Designing an antibody Fv against a putative zinc ribbon domain-containing protein

This site mixes many aspartates and glutamates with aromatic, aliphatic and sulfur-containing side chains. Covering the nonpolar parts risks stripping water from the neighbouring acids, and a binder has to balance the two. The target is a putative zinc ribbon domain-containing protein, and the binder is an antibody Fv.

Target sequence: MEKICQSCGMPMHTTDLMGIDANGYKNEDYCIYCYEEGEFIQDCTMEEMIEHCADFVDEFNKEKTEPITRDQAIALMEAQFPTLKRWR

Starting design: VH: EVQLVESGAEVKKPGSSVKVSCKASGDTFNRYIISWVRQAPGQGLEWMGGILPVAGDANYAQKFQGRVTITADESTSTAYMELSSLRSEDTAVYYCARKRRRQEGETRSVHALAVWGQGTTVTVSS VL: QSALTQPASVSGSLGQSVTISCTGSSSYINDSNKVSWYQQHPGKAPNLMIYDSTRLSGVSNRFSGSKSGNTASLTISGLQAEDEADYYCSSRRYRSPYVFGGGTKLTVL

In silico complex, binder last:
Amino acid sequence: MEKICQSCGMPMHTTDLMGIDANGYKNEDYCIYCYEEGEFIQDCTMEEMIEHCADFVDEFNKEKTEPITRDQAIALMEAQFPTLKRWR
Amino acid sequence: EVQLVESGAEVKKPGSSVKVSCKASGDTFNRYIISWVRQAPGQGLEWMGGILPVAGDANYAQKFQGRVTITADESTSTAYMELSSLRSEDTAVYYCARKRRRQEGETRSVHALAVWGQGTTVTVSS
Amino acid sequence: QSALTQPASVSGSLGQSVTISCTGSSSYINDSNKVSWYQQHPGKAPNLMIYDSTRLSGVSNRFSGSKSGNTASLTISGLQAEDEADYYCSSRRYRSPYVFGGGTKLTVL
């Protein structure tokens, strides 16, 4: 199964997308944009993270045959994010 | 205290490549991301990418994806940034930068670029 | 155009206070994220002054950072001649860990 960031939901296809723990090792739960030195870079709420990620819907849509709107992306993340380790 | 020393100024022709070095000393090299930030004349700061030396993994800003290659050599504590297919708008000062180690008394890390090299001027002209 | 908006210039007299603003959408600046401030003198590398509201070691208490809504502010009190520099705000966001404001030139009169 493909790993996804348990904070922002992004796919982590390669190790360069994985976050960094306190000892400098790759973290397979969280991505490089969310997690460094064994801590979350931003202490945002789940809702704030969803808004942040929604600004990147155009990047998300580049890999899709059926692009979604910003509002559709928010609705999908509102369903998904409560299941992620960071937000449960 | 960690210090970052960059290679000297470069003058390049359009279409060529430039490789800038950044030698670290005074603290652990391998476990901190070395970032590259550029500044065109009279312009602001622009993050290009970074590398975690212990893993050898590089990460790039989308604007530079495909043109920039960032590497690190642990044995010399040196990071490198290579920018290819140079254009006149790539004329800029190129900085390496990194976070500093957490200080005594801090409960959280400072997730910002506290340590900077002196900058390398790259001029791209016909 | 930067995603973080700063005034192009501000000015103040010796001994007075100035405030430099940094405004962005909620994905760049919100109640939870941490905004950083850098000072840059001509010909020099940027120098990290403030992370969130915390001054870095060696930074005068004349510098303070605050944030309200989608705006972060750097306030410099007791202006001195050496405060004349460019100032950049920065935050971190998805796929580009560091985003910088366009910069503000501070002139001390």

Nothing here is measured in a lab: the structures are predicted, and each effect is judged from the modelled interface. Binder residues are marked heavy or light and numbered sequentially along each chain, not by an antibody convention. Each step modifies the baseline, meaning the best design so far.

1. Heavy R31Y comes with light Y94F. Heavy R31 has no consistent target contact, while light Y94, in CDR-L3, rests against target C8, H52 and F56. When the pair is introduced, predicted binding declines, so the baseline stays. The variant cannot be placed reliably, and this step cannot separate the two substitutions.

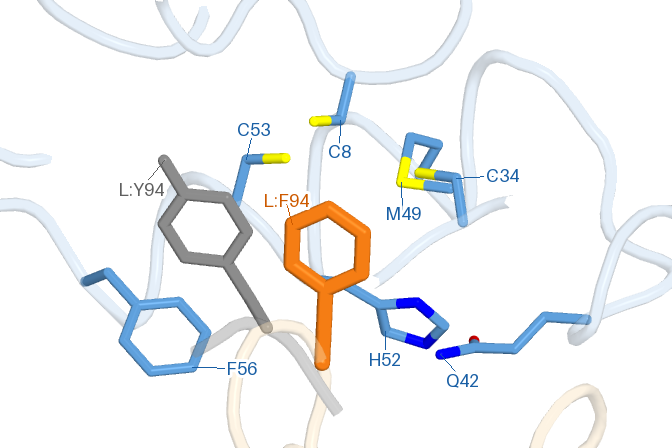
Light Y94F near target C8, H52 and F56, with the old side chain gray, the new one orange and target residues blue. Each close-up shows one of several predicted models, with close polar atoms joined by dashes; the discussion ignores those that don't recur across predictions.

2. Heavy R108E reverses a CDR-H3 charge that forms salt bridges with target E39 and D43. Predicted affinity decreases relative to the baseline, and the substitution is dropped. No dependable pose emerges, but repulsion between the new carboxylate and those acids is a likely cause.

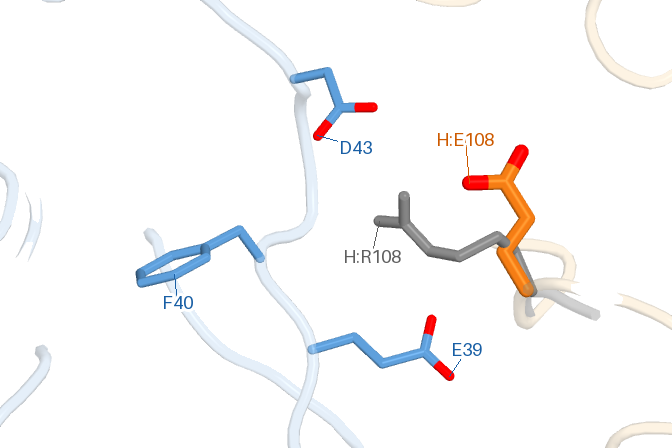
Heavy R108E with target E39, F40 and D43.

3. Heavy R31N replaces the CDR-H1 arginine that has no regular partner in the starting model. The computed verdict is detrimental, so arginine stays. The variant's placement is uncertain and the contacts offer no explanation, though general attraction to an acidic target may matter.

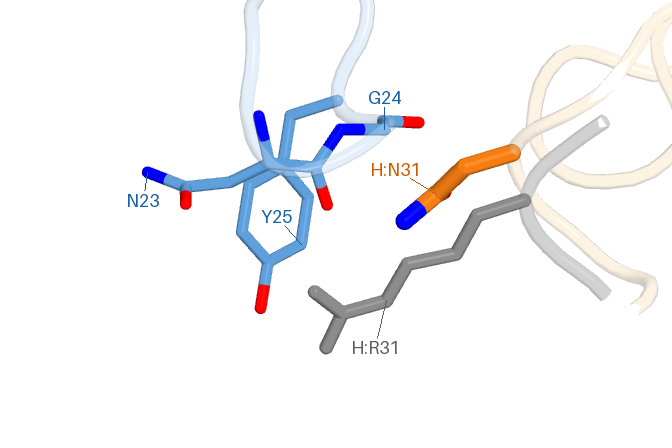
Heavy R31N laid onto the earlier pose, near target N23, G24 and Y25.

4. Light Y94T puts a small, branched residue in place of the ring lying against target C8, H52 and F56. Modelled binding deteriorates, and tyrosine is retained. There is no trustworthy pose to inspect, but threonine is probably too short to cover the same surface.

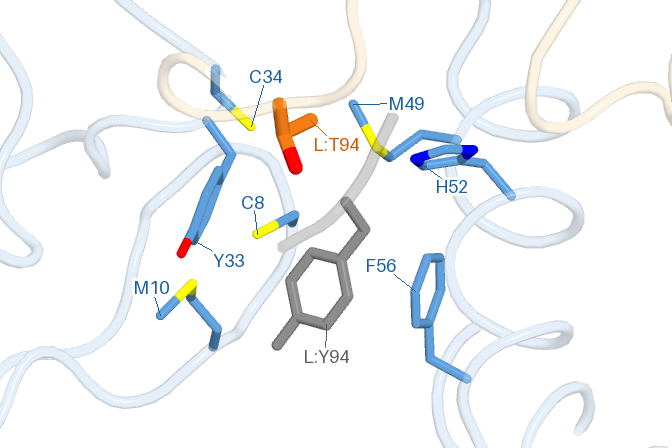
Light Y94T laid onto the earlier pose, among target C8, Y33, M49, H52 and F56.

5. Light Y51L changes a framework residue that only grazes target I41. Swap it in and the Fv is predicted to bind much like the baseline, which stays. Leucine makes no lasting contact, and heavy R108 stops packing against target E39, so neither contact seems essential.

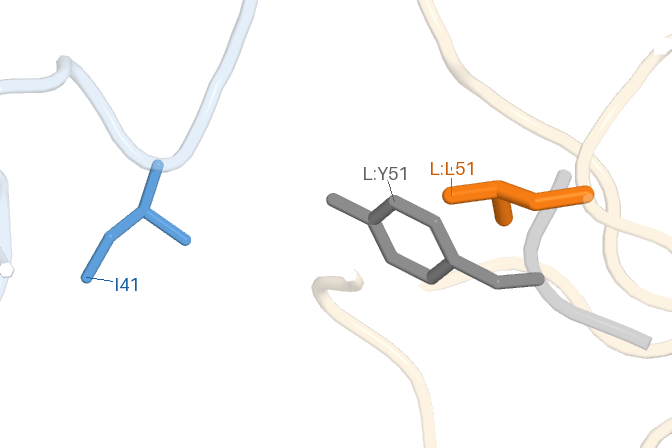
Light Y51L beside target I41.

6. Heavy R31Q and light Y94L revisit the arginine without a fixed partner and the tyrosine against target C8, H52 and F56. With both introduced, predicted binding declines sharply, and neither is kept. The pose is unresolved. Each position has already suffered from a different single substitution, so both may contribute.

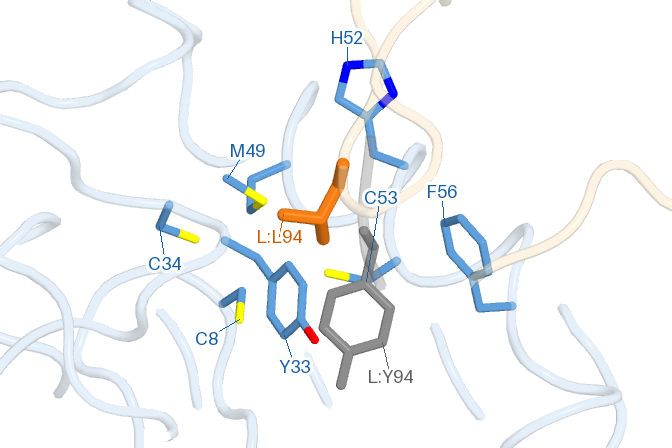
Light Y94L with target C8, Y33, H52, C53 and F56.

7. Light S27Y and light N30S both sit in CDR-L1, where the old serine hydrogen-bonds to target D55 and the asparagine brushes target E48. Predicted affinity increases, making this the new baseline. Light Y27 keeps the hydrogen bond and adds packing against target E51, while light S30 remains marginal. That added surface may outweigh the loss of heavy R108's packing on target E39 and light S32's bond to the target D43 backbone, but neither substitution is tested alone.

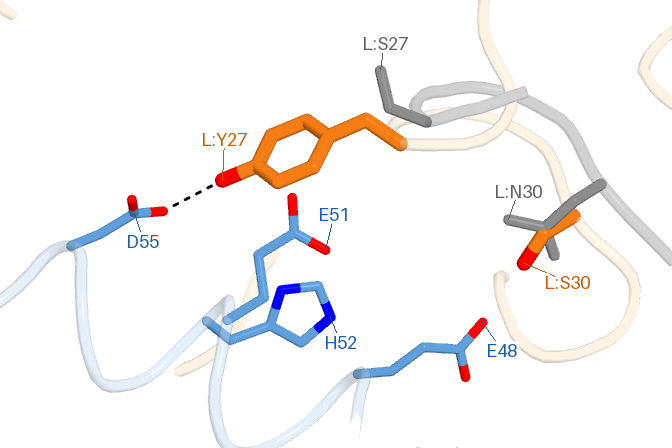
Light S27Y and N30S near target E48, E51, H52 and D55, with the old binder laid onto the new pose.

8. Heavy K99H and heavy H111W alter CDR-H3. The lysine lies against target E36 and forms salt bridges with it and target E37, while the histidine rests on target I41. The computed verdict is strongly detrimental, and the pair is discarded. With no reliable pose, lost charge pairing and crowding by tryptophan are both plausible causes.

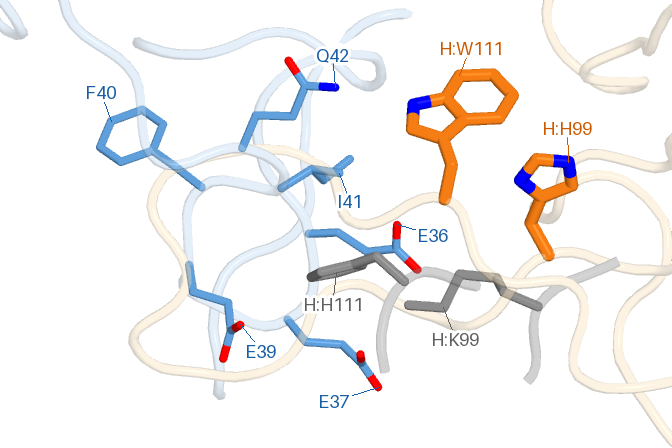
Heavy K99H and H111W laid onto the earlier pose, near target E36, E37, E39 and I41.

9. Heavy Y32R replaces a CDR-H1 ring that skims target E36, and heavy D57W replaces a CDR-H2 acid close to target E59. Predicted binding remains comparable, so the baseline stands. The arginine forms a salt bridge with target E36, and the tryptophan covers target M10, L17 and Y33. However, heavy K99 loses its packing on target E36 and its bridge to target E37, and heavy R102 loses a bond to the target E37 backbone. The gains and losses may simply cancel.

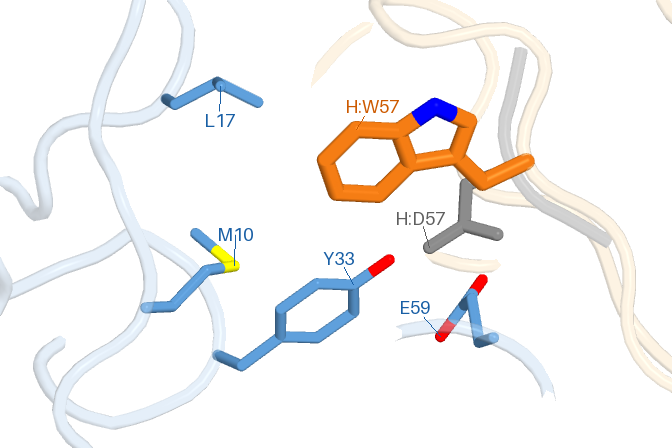
Heavy D57W with target M10, L17, Y33 and E59.

10. Light P97K replaces a CDR-L3 proline in glancing contact with target F56. Swap it in and the Fv ends up a much weaker predicted binder, so proline stays. Lysine finds no stable partner, and the Fv adopts a different pose. Proline restricts backbone motion, so its value may lie in shaping the loop.

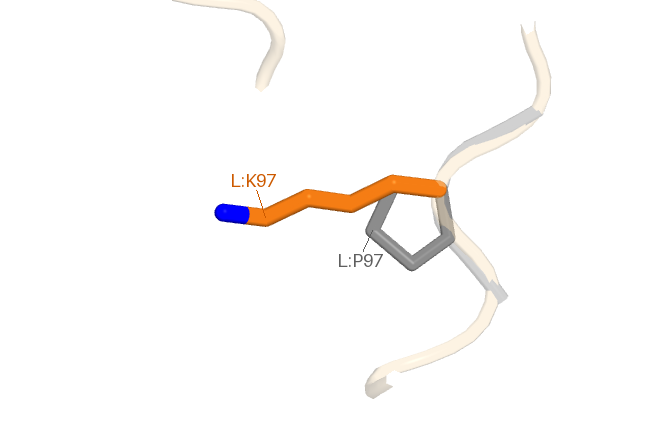
Light P97K, with the old binder laid onto the new pose and no target residue near enough to draw.

11. Heavy R108K exchanges one positive side chain for another at a position that now only grazes target E39. When it is introduced, predicted binding holds steady, and the baseline is unchanged. Lysine makes the same faint contact. Together with step 2, this suggests that charge matters more here than exact shape.

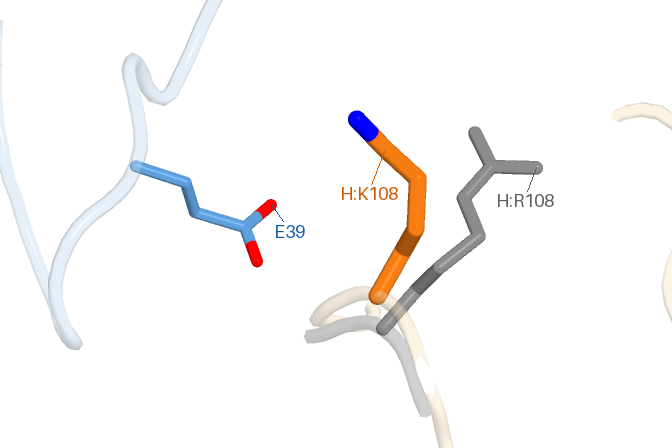
Heavy R108K beside target E39.

12. Heavy V54K replaces a CDR-H2 valine packed against target D16, and light Y51H replaces the tyrosine brushing target I41. Computed affinity falls below the baseline's, and both are dropped. Lysine still lies against target D16 but forms no salt bridge, histidine has no consistent contact, and heavy R31 loses a hydrogen bond it now makes to the target D16 backbone. The cause is not isolated, but placing a base beside an acid does not guarantee pairing.

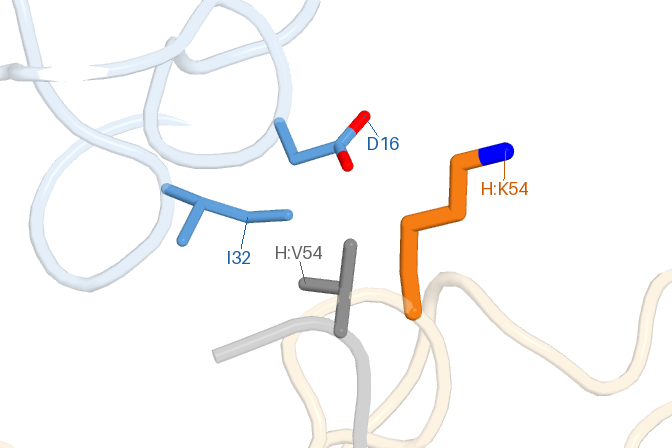
Heavy V54K with target D16 and I32.

13. Heavy A58D adds an acid at a CDR-H2 position with no regular target contact. The predicted effect is beneficial, and this becomes the baseline. Aspartate has no regular contact either, and heavy K99 loses its packing on target E36 and its bridge to target E37. The contacts do not explain the gain.

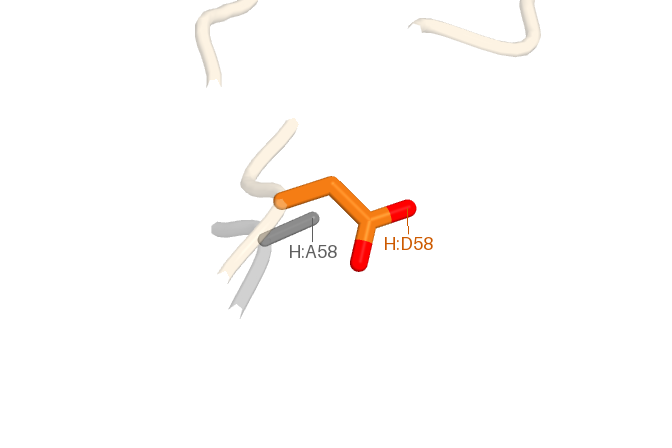
Heavy A58D, with no target residue close enough to show.

14. Light Y27R replaces the tyrosine that now packs against and hydrogen-bonds to target D55, while light R92S shortens a CDR-L3 arginine that now just reaches target Q42. Modelled binding improves, and both are carried forward. Light R27 forms salt bridges with target E51 and D55, whereas light S92 has no steady partner. Light N33 gains a hydrogen bond to target H52, and light R93 trades its own bond to that histidine for a bridge to target E51. This network plausibly outweighs the like charges brought close (light R27 with target R70, heavy D57 with target E59), although either substitution could contribute.

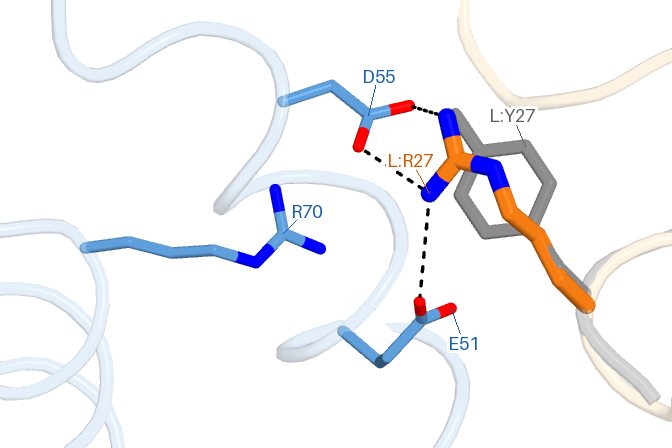
Light Y27R with target E51, D55 and R70.

15. Heavy S109T comes with light R95N. The CDR-H3 serine hydrogen-bonds to target E37 and, through its backbone, to target E39. The CDR-L3 arginine lies across target Y33 and F56 and pairs with target E59. Swap both in and the Fv is predicted to be far weaker, so neither is kept. Threonine preserves the serine's bonds, but asparagine merely brushes target E36 and I41. Light Y94 gains packing on target Q42, while light R27, N33 and R93 each lose an interaction with target E51 or H52. The contacts point toward the missing arginine, though its effect is not isolated.

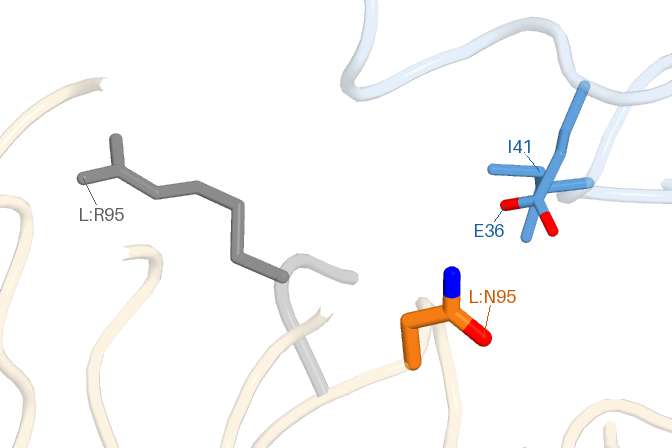
Light R95N near target E36 and I41, with the old binder laid onto the new pose.

16. Light R27S restores the original serine in place of the arginine that bridges target E51 and D55 near target R70. When it is introduced, predicted binding declines, so arginine stays. Serine hydrogen-bonds to target E51, but the links from light N33 to target H52 and from light R93's charge to target E51 disappear. A heavy R108 bridge to target E39 and a light S30 bond to target E48 appear without making up the difference. Arginine's reach and charge probably explain its advantage over serine.

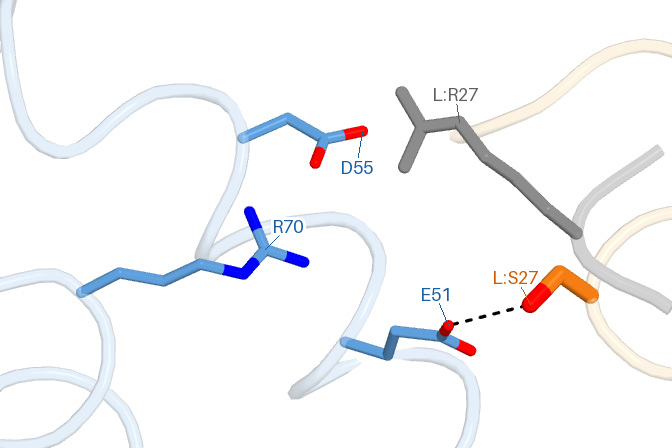
Light R27S with target E51, D55 and R70.

17. Light R27S is combined with light S30G, replacing both the arginine paired with target E51 and D55 and the serine grazing target E48. Predicted affinity decreases relative to the baseline, which is retained. Light S27 only skims target E51 and H52, glycine has no lasting contact, and light N33 and R93 lose hydrogen bonds to that helix. This fits step 16, leaving glycine's own effect unclear.

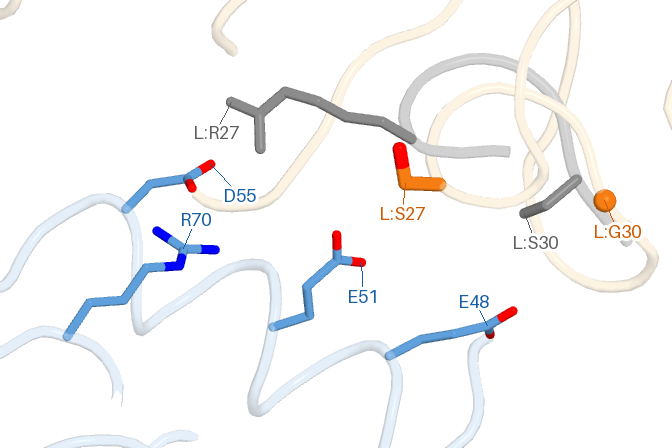
Light R27S and S30G with target E48, E51, D55 and R70.

The best design is the one from step 14, which is predicted to bind far better than the start and has a confidently modelled interface. Relative to the start, it carries heavy A58D and light S27R, N30S and R92S.

Final design: VH: EVQLVESGAEVKKPGSSVKVSCKASGDTFNRYIISWVRQAPGQGLEWMGGILPVAGDDNYAQKFQGRVTITADESTSTAYMELSSLRSEDTAVYYCARKRRRQEGETRSVHALAVWGQGTTVTVSS VL: QSALTQPASVSGSLGQSVTISCTGSSRYISDSNKVSWYQQHPGKAPNLMIYDSTRLSGVSNRFSGSKSGNTASLTISGLQAEDEADYYCSSSRYRSPYVFGGGTKLTVL

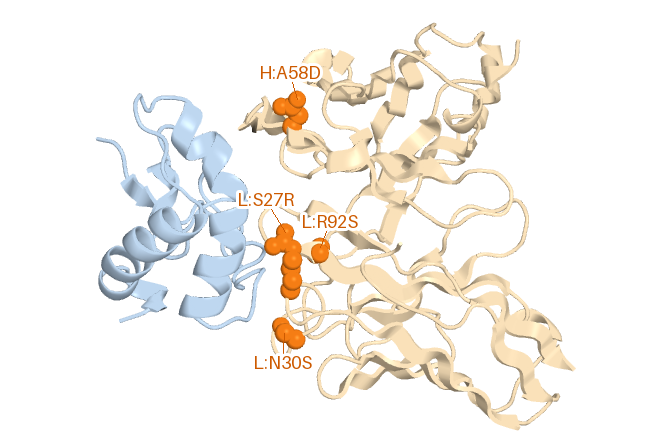
The final complex, with the target pale blue, the binder pale orange and side chains that differ from the start as orange spheres.

For this target, the predictions favor long, positive side chains placed where they can reach its acids. Light R27 and R93 meet target E51 and D55, light R95 meets target E59 while covering nearby rings, and heavy K99 and R102 meet target E36 and E39. Of these, only light R27 is supported by a single substitution. The models also favor keeping arginine at heavy 31, which ends up bonded to the backbone of target D16 and M18, and either arginine or lysine at heavy 108.

Alongside the charges, they favor tyrosine at light 94, seated against target C8, Y33, M49, H52, C53 and F56, and proline at light 97, probably for loop shape. Heavy L52, V54 and H111 add packing, while small polar residues at heavy 109, light 32 and light 33 supply hydrogen bonds.

The predictions argue against shrinking light Y94, putting an acid at heavy 108, or combining heavy K99H with H111W. They also give no support to adding positive charge indiscriminately: lysine at light 97 fares badly, and the best design gains an acid at heavy 58 and sheds an arginine at light 92. A new charge looks most useful where it reaches a partner and leaves the surrounding loops in place.